# A minibinder against a Mrr domain protein

The target is a restriction endonuclease type IV Mrr domain-containing protein from Ignavibacteriota, and the starting design is a helical minibinder of 88 residues. Every structure and binding effect described here is computed, not measured.

Target: MNTDRRRDVDLLIEEFWKKGYLTLYRKFGTYLPEPSNIGEFEVDVIAKLKDNFAIGITLSDQDFKDSSFIKNKLSYLAQRQTRGSNKKVQLFVGVSLLNLKYAKTLLDELDPETKKNIKLFPITDKPDLLIRKENRAEKILFS

Starting design: SSEAKREIRRRLRELFRELMELAEKGQGEGISEEEKEEIVKEMKKKAKSFLKEIEKEFPEEKELVSAARELVEEVLKRYIQVIEISPN

A model of the two together, with the target as the first chain:
């Protein structure tokens, strides 16, 4: 299992919880199902707050080696709407502090209306006691 | 035992589905603070009842029961948090 990727997804999901979202699907889930691709793109989190859906992804150092791919992915995912309500889906993007400035540069290259629908979250190295307890218990129960 | 672990997993997934449904109800449009409080009370009751049943049914599985308690308590906290954050 890729523990660095799981940790990044866990930290991104914590931001969703802080904003009141219910996580429906997540990568590296044990009691939640894994998300399907949206279009051709893998996503890490699908969540909702009332009737508002949100998509979460994390971008690694490796991902930033292909800026064209990142821009395509961001543009496509940030333009999604729910089928029944036509409400725009919010896109949350977790990036390391080292990549934050570059990520902002890439967002500035996107269409302004698309950019408005994207929220960047810096992923820090600070430990989160809740995530650590949850991961230990999940490993015992779901490994 | 592997059978105990499988059954505890199944029950955990069922509990968490029920808690998510209650959390979604607690985020409902126009919901009162009194209604939110009743939903949180029901969540706590379901979680407490679940843990009592697991402890009674699997008394020899101390590691699994301890892990289940830890997980239920942390996930319950998350679902309560999203109700308390949601505006009326």
């Amino acid at each position: 299992m890729n523990t660095d990727r799981r940790r990044d997804v866990d930290l991104l999901i914590e931001e969703f919880w802080k904003k009141g979202y219910l996580t429906l699907y997540r990568k590296f889930g044990t009691y939640l199902p894994e998300p399907s691709n949206i279009g051709e793109f893998e996503v890490d989190v699908i969540a909702k707050l009332k009737d508002n859906f949100a998509i979460g992804i994390t971008l690694s150092d490796q991902d930033f080696k292909d800026s064209s791919f990142i821009k395509n992915k961001l543009s496509y995912l940030a333009q999604r709407q729910t089928r029944g309500s036509n409400k725009k889906v919010q896109l949350f993007v977790g990036v390391s502090l080292l990549n934050l400035k570059y990520a902002k540069t890439l967002l500035d290259e996107l269409d302004p209306e698309t950019k408005k629908n994207i929220k960047l979250f810096p992923i820090t190295d600070k430990p989160d006691l809740l995530i650590r307890k949850e991961n230990r218990a999940e490993k015992i129960l779901f490994s | 035992s592997s059978e105990a672990k499988r059954e505890i997993r199944r029950r955990l997934r069922e509990l968490f589905r029920e808690l998510m449904e209650l959390a979604e109800k607690g985020q409902g449009e126009g919901i009162s603070e009194e209604e939110k409080e009743e939903i949180v009370k029901e969540m706590k009751k379901k979680a407490k009842s679940f843990l009592k049943e697991i402890e009674k049914e699997f008394p020899e599985e101390k590691e699994l029961v301890s892990a289940a308690r830890e997980l239920v308590e942390e996930v319950l906290k998350r679902y309560i948090q999203v109700i308390e954050i949601s505006p009326n």

The binder meets the target with helices 1 and 3. At one end, binder K5, R9, L12, A67 and L71 gather around the target's C-terminal I140, L141 and F142. In the middle, binder R13, F16 and V75 rest against target Y31. At the other end, binder E24, Q27, Y79 and V82 cover a patch formed by target W17, G20 and L22.

Each round mutates the running best, initially the starting design, and is compared with it.

## Round 1: E24Y and L64S

Binder E24 lies against target L22 and forms a salt bridge with K48, while binder L64 only grazes target I140 and L141. The variant ranks about the same and is not kept. The tyrosine reaches target L22, K48 and K50 and hydrogen-bonds to D51, which may offset the lost charge pair.

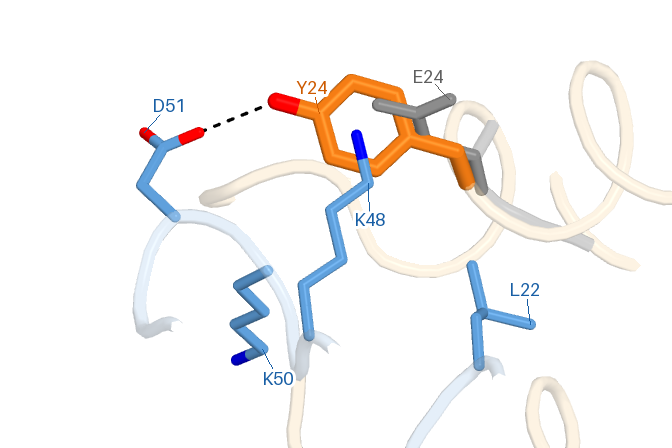
E24Y beside target L22, K48, K50 and D51, with the old side chain gray, the new one orange and target residues blue. Here and below, any dashes link polar atoms that lie close in one sampled model; the text goes by what most predictions agree on, which may be fewer bonds.

## Round 2: E29A, Y79F and I85F

Binder E29, in a loop, has no lasting target contact; Y79 touches target W17 and L22, and I85 touches target K18. Together the mutations are predicted to diminish binding sharply and are dropped. Binder F79 keeps the tyrosine's partners, but F85 loses hold of the target. That makes position 85 a suspect, though the missing hydroxyl at 79 could also matter.

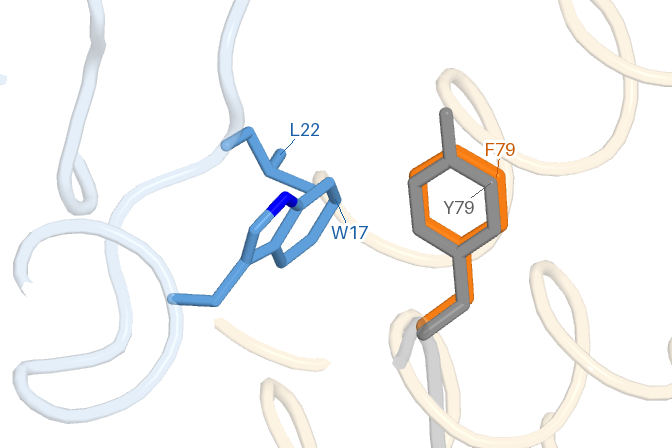
Y79F with target W17 and L22.

## Round 3: K5A, L12F and E70Y

Binder K5 hydrogen-bonds to the target's I140 backbone and leans on L141. Binder L12 touches target L141 and F142, and binder E70 pairs with target R136. The modelled interaction gets weaker, so the running best stands. Binder F12 adds target Y31, and Y70 lies along target K133, E134 and A137, but the hydrogen bond from position 5 and the salt bridge are gone. The added aromatic contact apparently does not repay these losses.

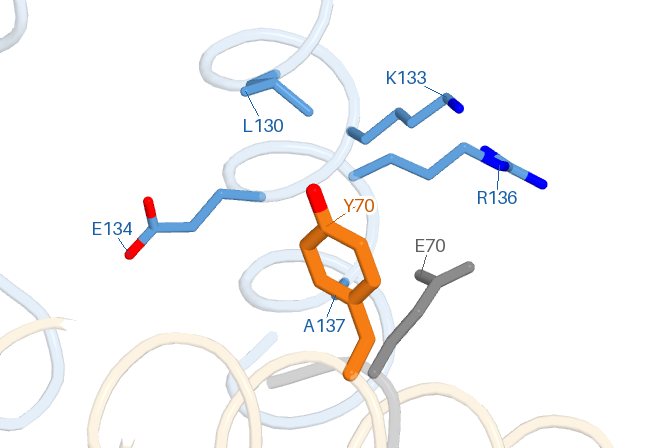
E70Y among target L130, K133, E134, R136 and A137.

## Round 4: V82L and P87D

Binder V82 sits against target W17 and G20, and binder P87 brushes target K50. This variant is expected to be a weaker binder and is set aside. The leucine extends to target Y21 and L22, but binder Y79 loses target W17, and D87 finds no stable partner. The longer side chain may crowd its neighbour, or losing the rigid proline may be costly.

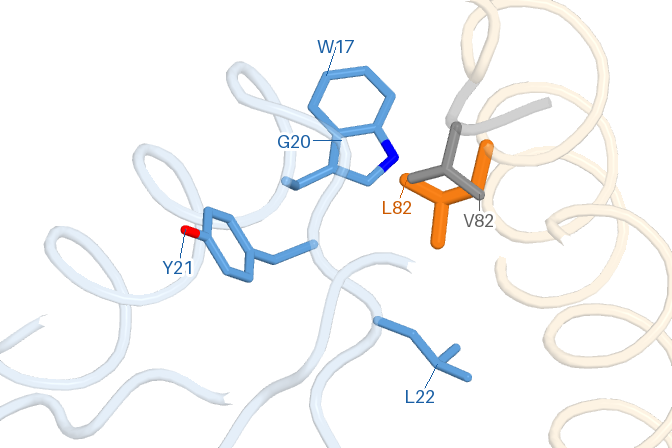
V82L with target W17, G20, Y21 and L22.

## Round 5: R13V and Q27D

Binder R13 hydrogen-bonds to the target's T30 backbone and lies over Y31 and F142. Binder Q27 hydrogen-bonds to the target's G20 backbone and touches L22. The variant ranks far lower and is discarded. Binder V13 retains only target F142, while D27 shifts to target K50. Neither new side chain can donate a hydrogen bond to a backbone carbonyl, a plausible reason for the drop.

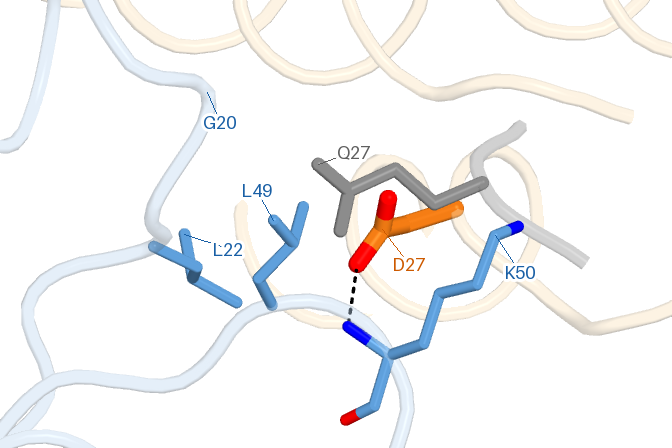
Q27D near target G20, L22, L49 and K50.

## Round 6: F16L and E84R

Binder F16 rests on target Y31, while binder E84 makes no regular contact. The pair is predicted to boost binding and becomes the running best. Binder L16 still meets target Y31, R84 stays out of the interface, and binder K5 replaces R9 in bonding to the target's S143 backbone. These contacts do not explain the gain, and neither mutation can be credited alone.

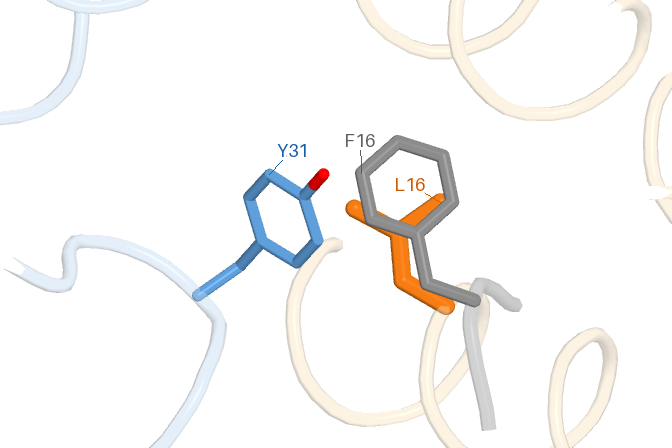
F16L against target Y31.

## Round 7: A67L, R78V and V82F

Binder A67 nestles among target A137, I140 and L141. Binder R78 pairs with target E14 and lies on W17, and binder V82 now touches target G20 and L22. The variant is predicted to bind much more weakly and is not retained. Its placement on the target is too uncertain to read contacts from. Enlarging two small interface residues could prevent a close fit, and valine cannot replace arginine's salt bridge.

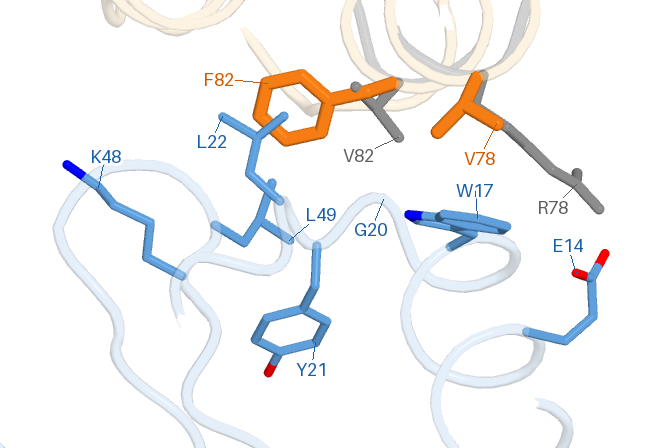
V82F and R78V, laid onto the earlier design's pose, with target E14, W17, G20, Y21, L22, K48 and L49.

## Round 8: R9A, A23V and I85V

Binder R9 hydrogen-bonds to the target's L141 backbone and touches F142. Binder A23 meets target L22, and binder I85 now meets target G20. The modelled interaction gets much weaker, leaving the running best in place. Binder A9 keeps target F142 without the hydrogen bond, V23 stays on target L22, and V85 only skims target W17 through G20. Binder K5, R13 and E24 also lose contacts, suggesting loosening across the interface.

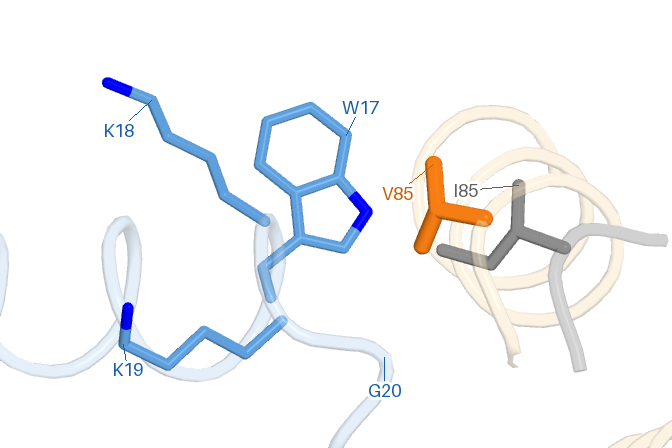
I85V beside target W17, K18, K19 and G20.

## Round 9: E24I and S86V

Binder E24 touches target L22 and pairs with K48; binder S86 is in faint contact with target L49 and K50. The ranking hardly moves, and neither mutation is adopted. Binder I24 lies against target L22 and K48, and V86 settles onto target L49 and K50, while binder I85 leaves target G20. As in round 1, the salt bridge seems replaceable.

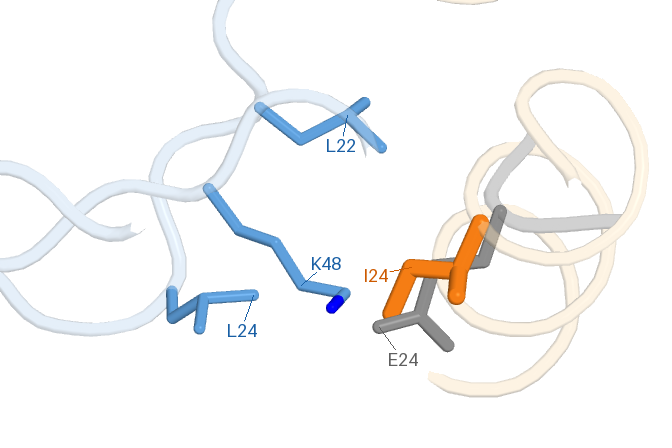
E24I with target L22, L24 and K48.

## Round 10: R9I and E70D

Binder R9 engages target L141 and F142, and binder E70 pairs with target R136. The result is expected to be a far weaker binder and is dropped. No reliable binding arrangement emerges, so the cause is uncertain. Isoleucine cannot make arginine's side-chain hydrogen bond, and aspartate is shorter and less favourable in a helix than glutamate.

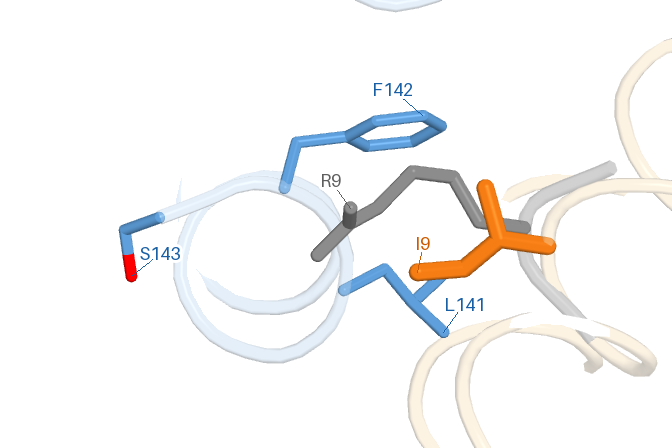
R9I, laid onto the earlier design's pose, near target L141, F142 and S143.

## Round 11: R9E, E70I and L71I

Binder R9 and E70, with the same partners as before, change along with L71, which touches target Y31, E138 and L141. Predicted binding is essentially unchanged, and the running best stays. Binder E9 keeps target F142, I70 lies on target K133 and A137, and I71 shifts to target A137, E138 and F142. Binder K5 takes over the bond to the target's L141 backbone. So neither binder R9 nor the salt bridge at 70 looks indispensable, and their loss alone is an incomplete explanation for earlier drops.

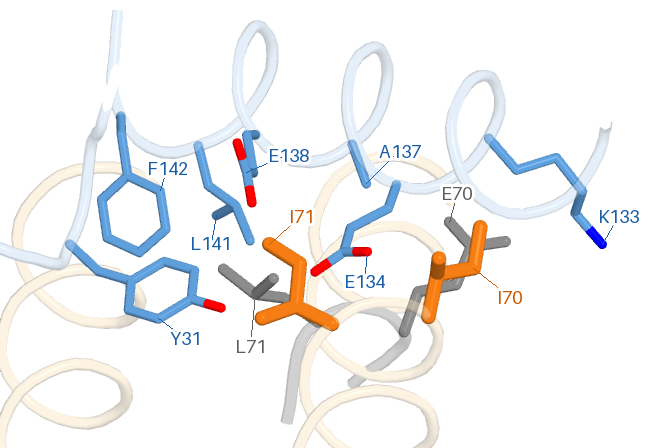
L71I and E70I among target Y31, K133, E134, A137, E138, L141 and F142.

## Round 12: E24D and L71M

Binder E24 meets target L22 and K48, and binder L71 meets target Y31, E138 and L141. This variant ranks about level with the running best and does not replace it. Binder D24 preserves both partners, including the salt bridge, and M71 contacts target A137, E138 and F142. Position 71 appears to accept different hydrophobic shapes of roughly leucine's size.

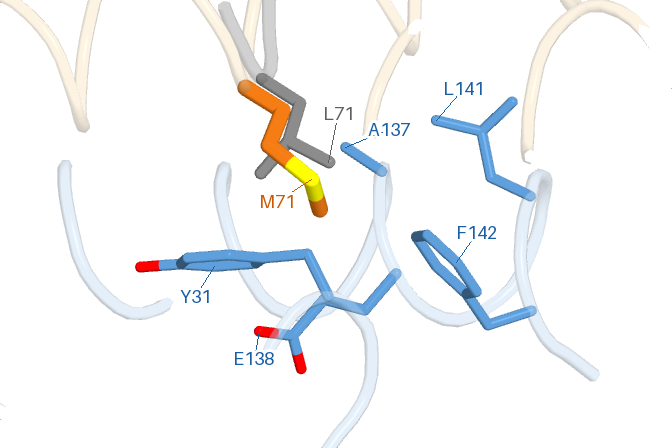
L71M with target Y31, A137, E138, L141 and F142.

## Round 13: Q27E and E63N

Binder Q27 bonds to the target's G20 backbone and touches L22, while binder E63 rests on target I140. These mutations are predicted to diminish binding greatly and are left behind. Binder E27 keeps target L22 but bonds to the K50 backbone instead, and N63 nearly loses target I140. As in round 5, an acid at 27 forfeits the bond to target G20. This points to glutamine's donor amide, although both rounds include another mutation.

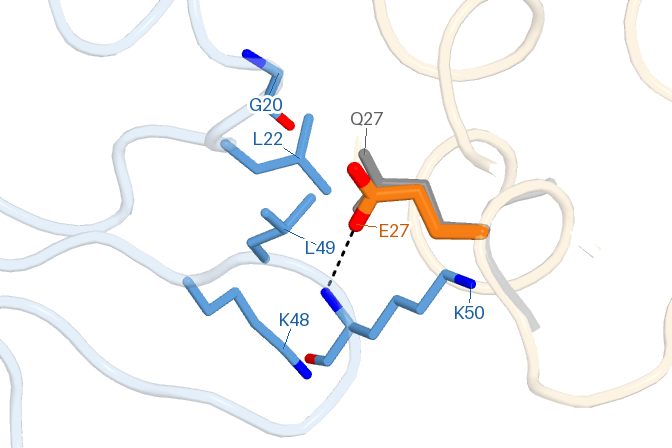
Q27E near target G20, L22, K48, L49 and K50.

## Round 14: M20L, E24I and V82A

Binder M20 only grazes target T23, L24 and L32. Binder E24 meets target L22 and K48, and binder V82 meets target G20 and L22. The variant is predicted to bind more tightly and becomes the running best. All three new side chains touch target L22, binder L20 also reaches target L24, and binder Q27 adds a bond to the target's K50 backbone. A snugger hydrophobic cluster is a likely reason. E24I brought no gain alongside S86V in round 9, so the other mutations, or the combination, probably matter more.

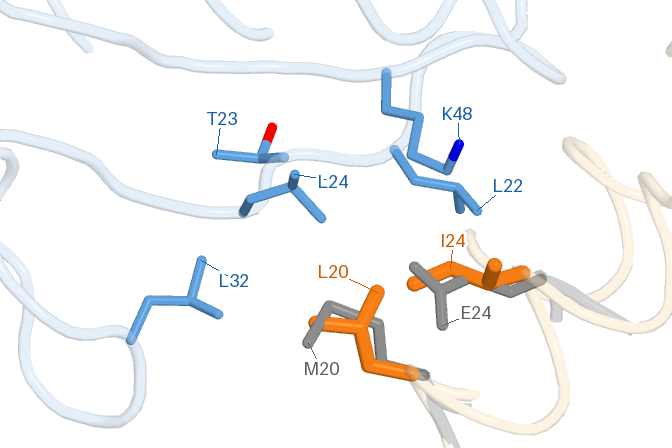
M20L and E24I with target L22, T23, L24, L32 and K48.

## Round 15: L15H and S86V

Binder L15 has no consistent target contact, and binder S86 brushes target L49. The modelled interaction stays about as strong, and the mutations are not carried forward. Binder H15 remains out of contact. As in round 9, binder V86 gains target L49 and K50 while I85 loses target G20, so one contact may simply be traded for another.

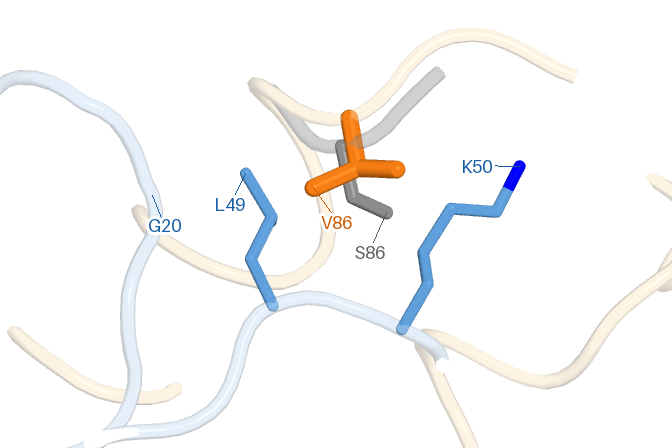
S86V beside target G20, L49 and K50.

## Round 16: L71V and I85A

Binder L71 touches target Y31, E138 and L141, and binder I85 touches target G20. The variant ranks much lower and is not kept. Binder V71 reaches only target A137, A85 has no steady partner, and binder L20 and A82 both lose target L22. Shortening these side chains plausibly leaves both ends of the interface poorly filled.

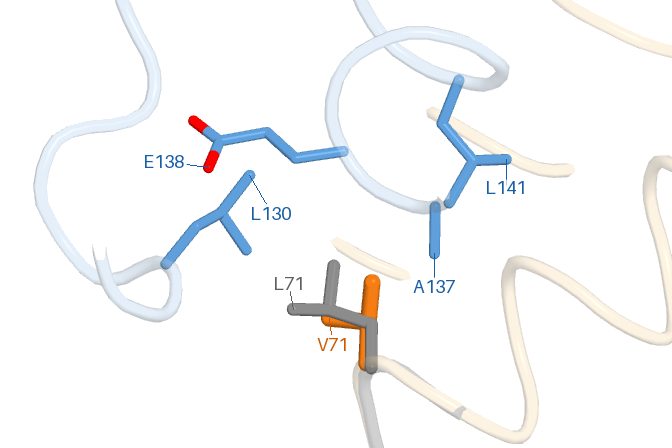
L71V, with the old binder laid onto the new pose, near target L130, A137, E138 and L141.

## The final design

The best design comes from round 14 and carries F16L, M20L, E24I, V82A and E84R. It ranks far higher than the start, and its interface is predicted with confidence.

Final design: SSEAKREIRRRLRELLRELLELAIKGQGEGISEEEKEEIVKEMKKKAKSFLKEIEKEFPEEKELVSAARELVEEVLKRYIQAIRISPN

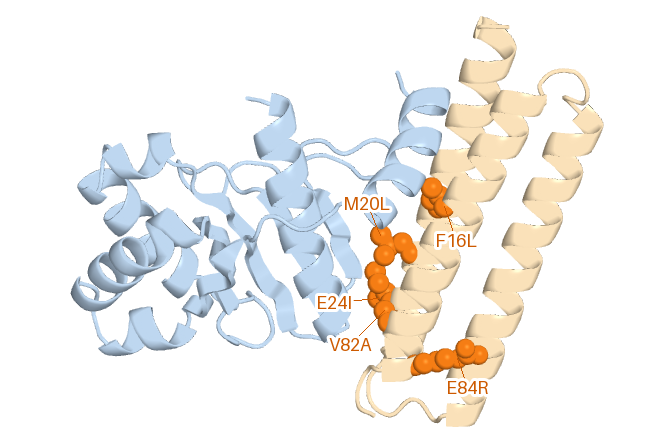
The final complex, with the target pale blue, the binder pale orange and side chains that differ from the start as orange spheres.

## What this target wants from a binder

The predictions favor hydrophobic cover over target L22 and L24, supplied by binder L20, A23, I24, Y79 and A82. Position 24 tolerates varied chemistry, whereas position 82 seems best kept small. Nearby, they favor glutamine at binder 27, bonding to the target's G20 and K50 backbones, and isoleucine at 85.

Around target Y31 and the C-terminal helix, they favor nonpolar binder residues at 12, 16 and 75, a small one at 67, and a leucine-sized one at 71. Binder K5 and R13 supply backbone hydrogen bonds, and R78 adds a salt bridge; all three seem worth keeping. Binder R9 and E70 can be replaced in at least one combination.

The changes to avoid are acids at binder 27, bulk at 67 or 82, valine at 71, and phenylalanine, valine or alanine at 85. Each appears only in lower-ranking variants, but always alongside other mutations, so these remain inferences about predicted binding.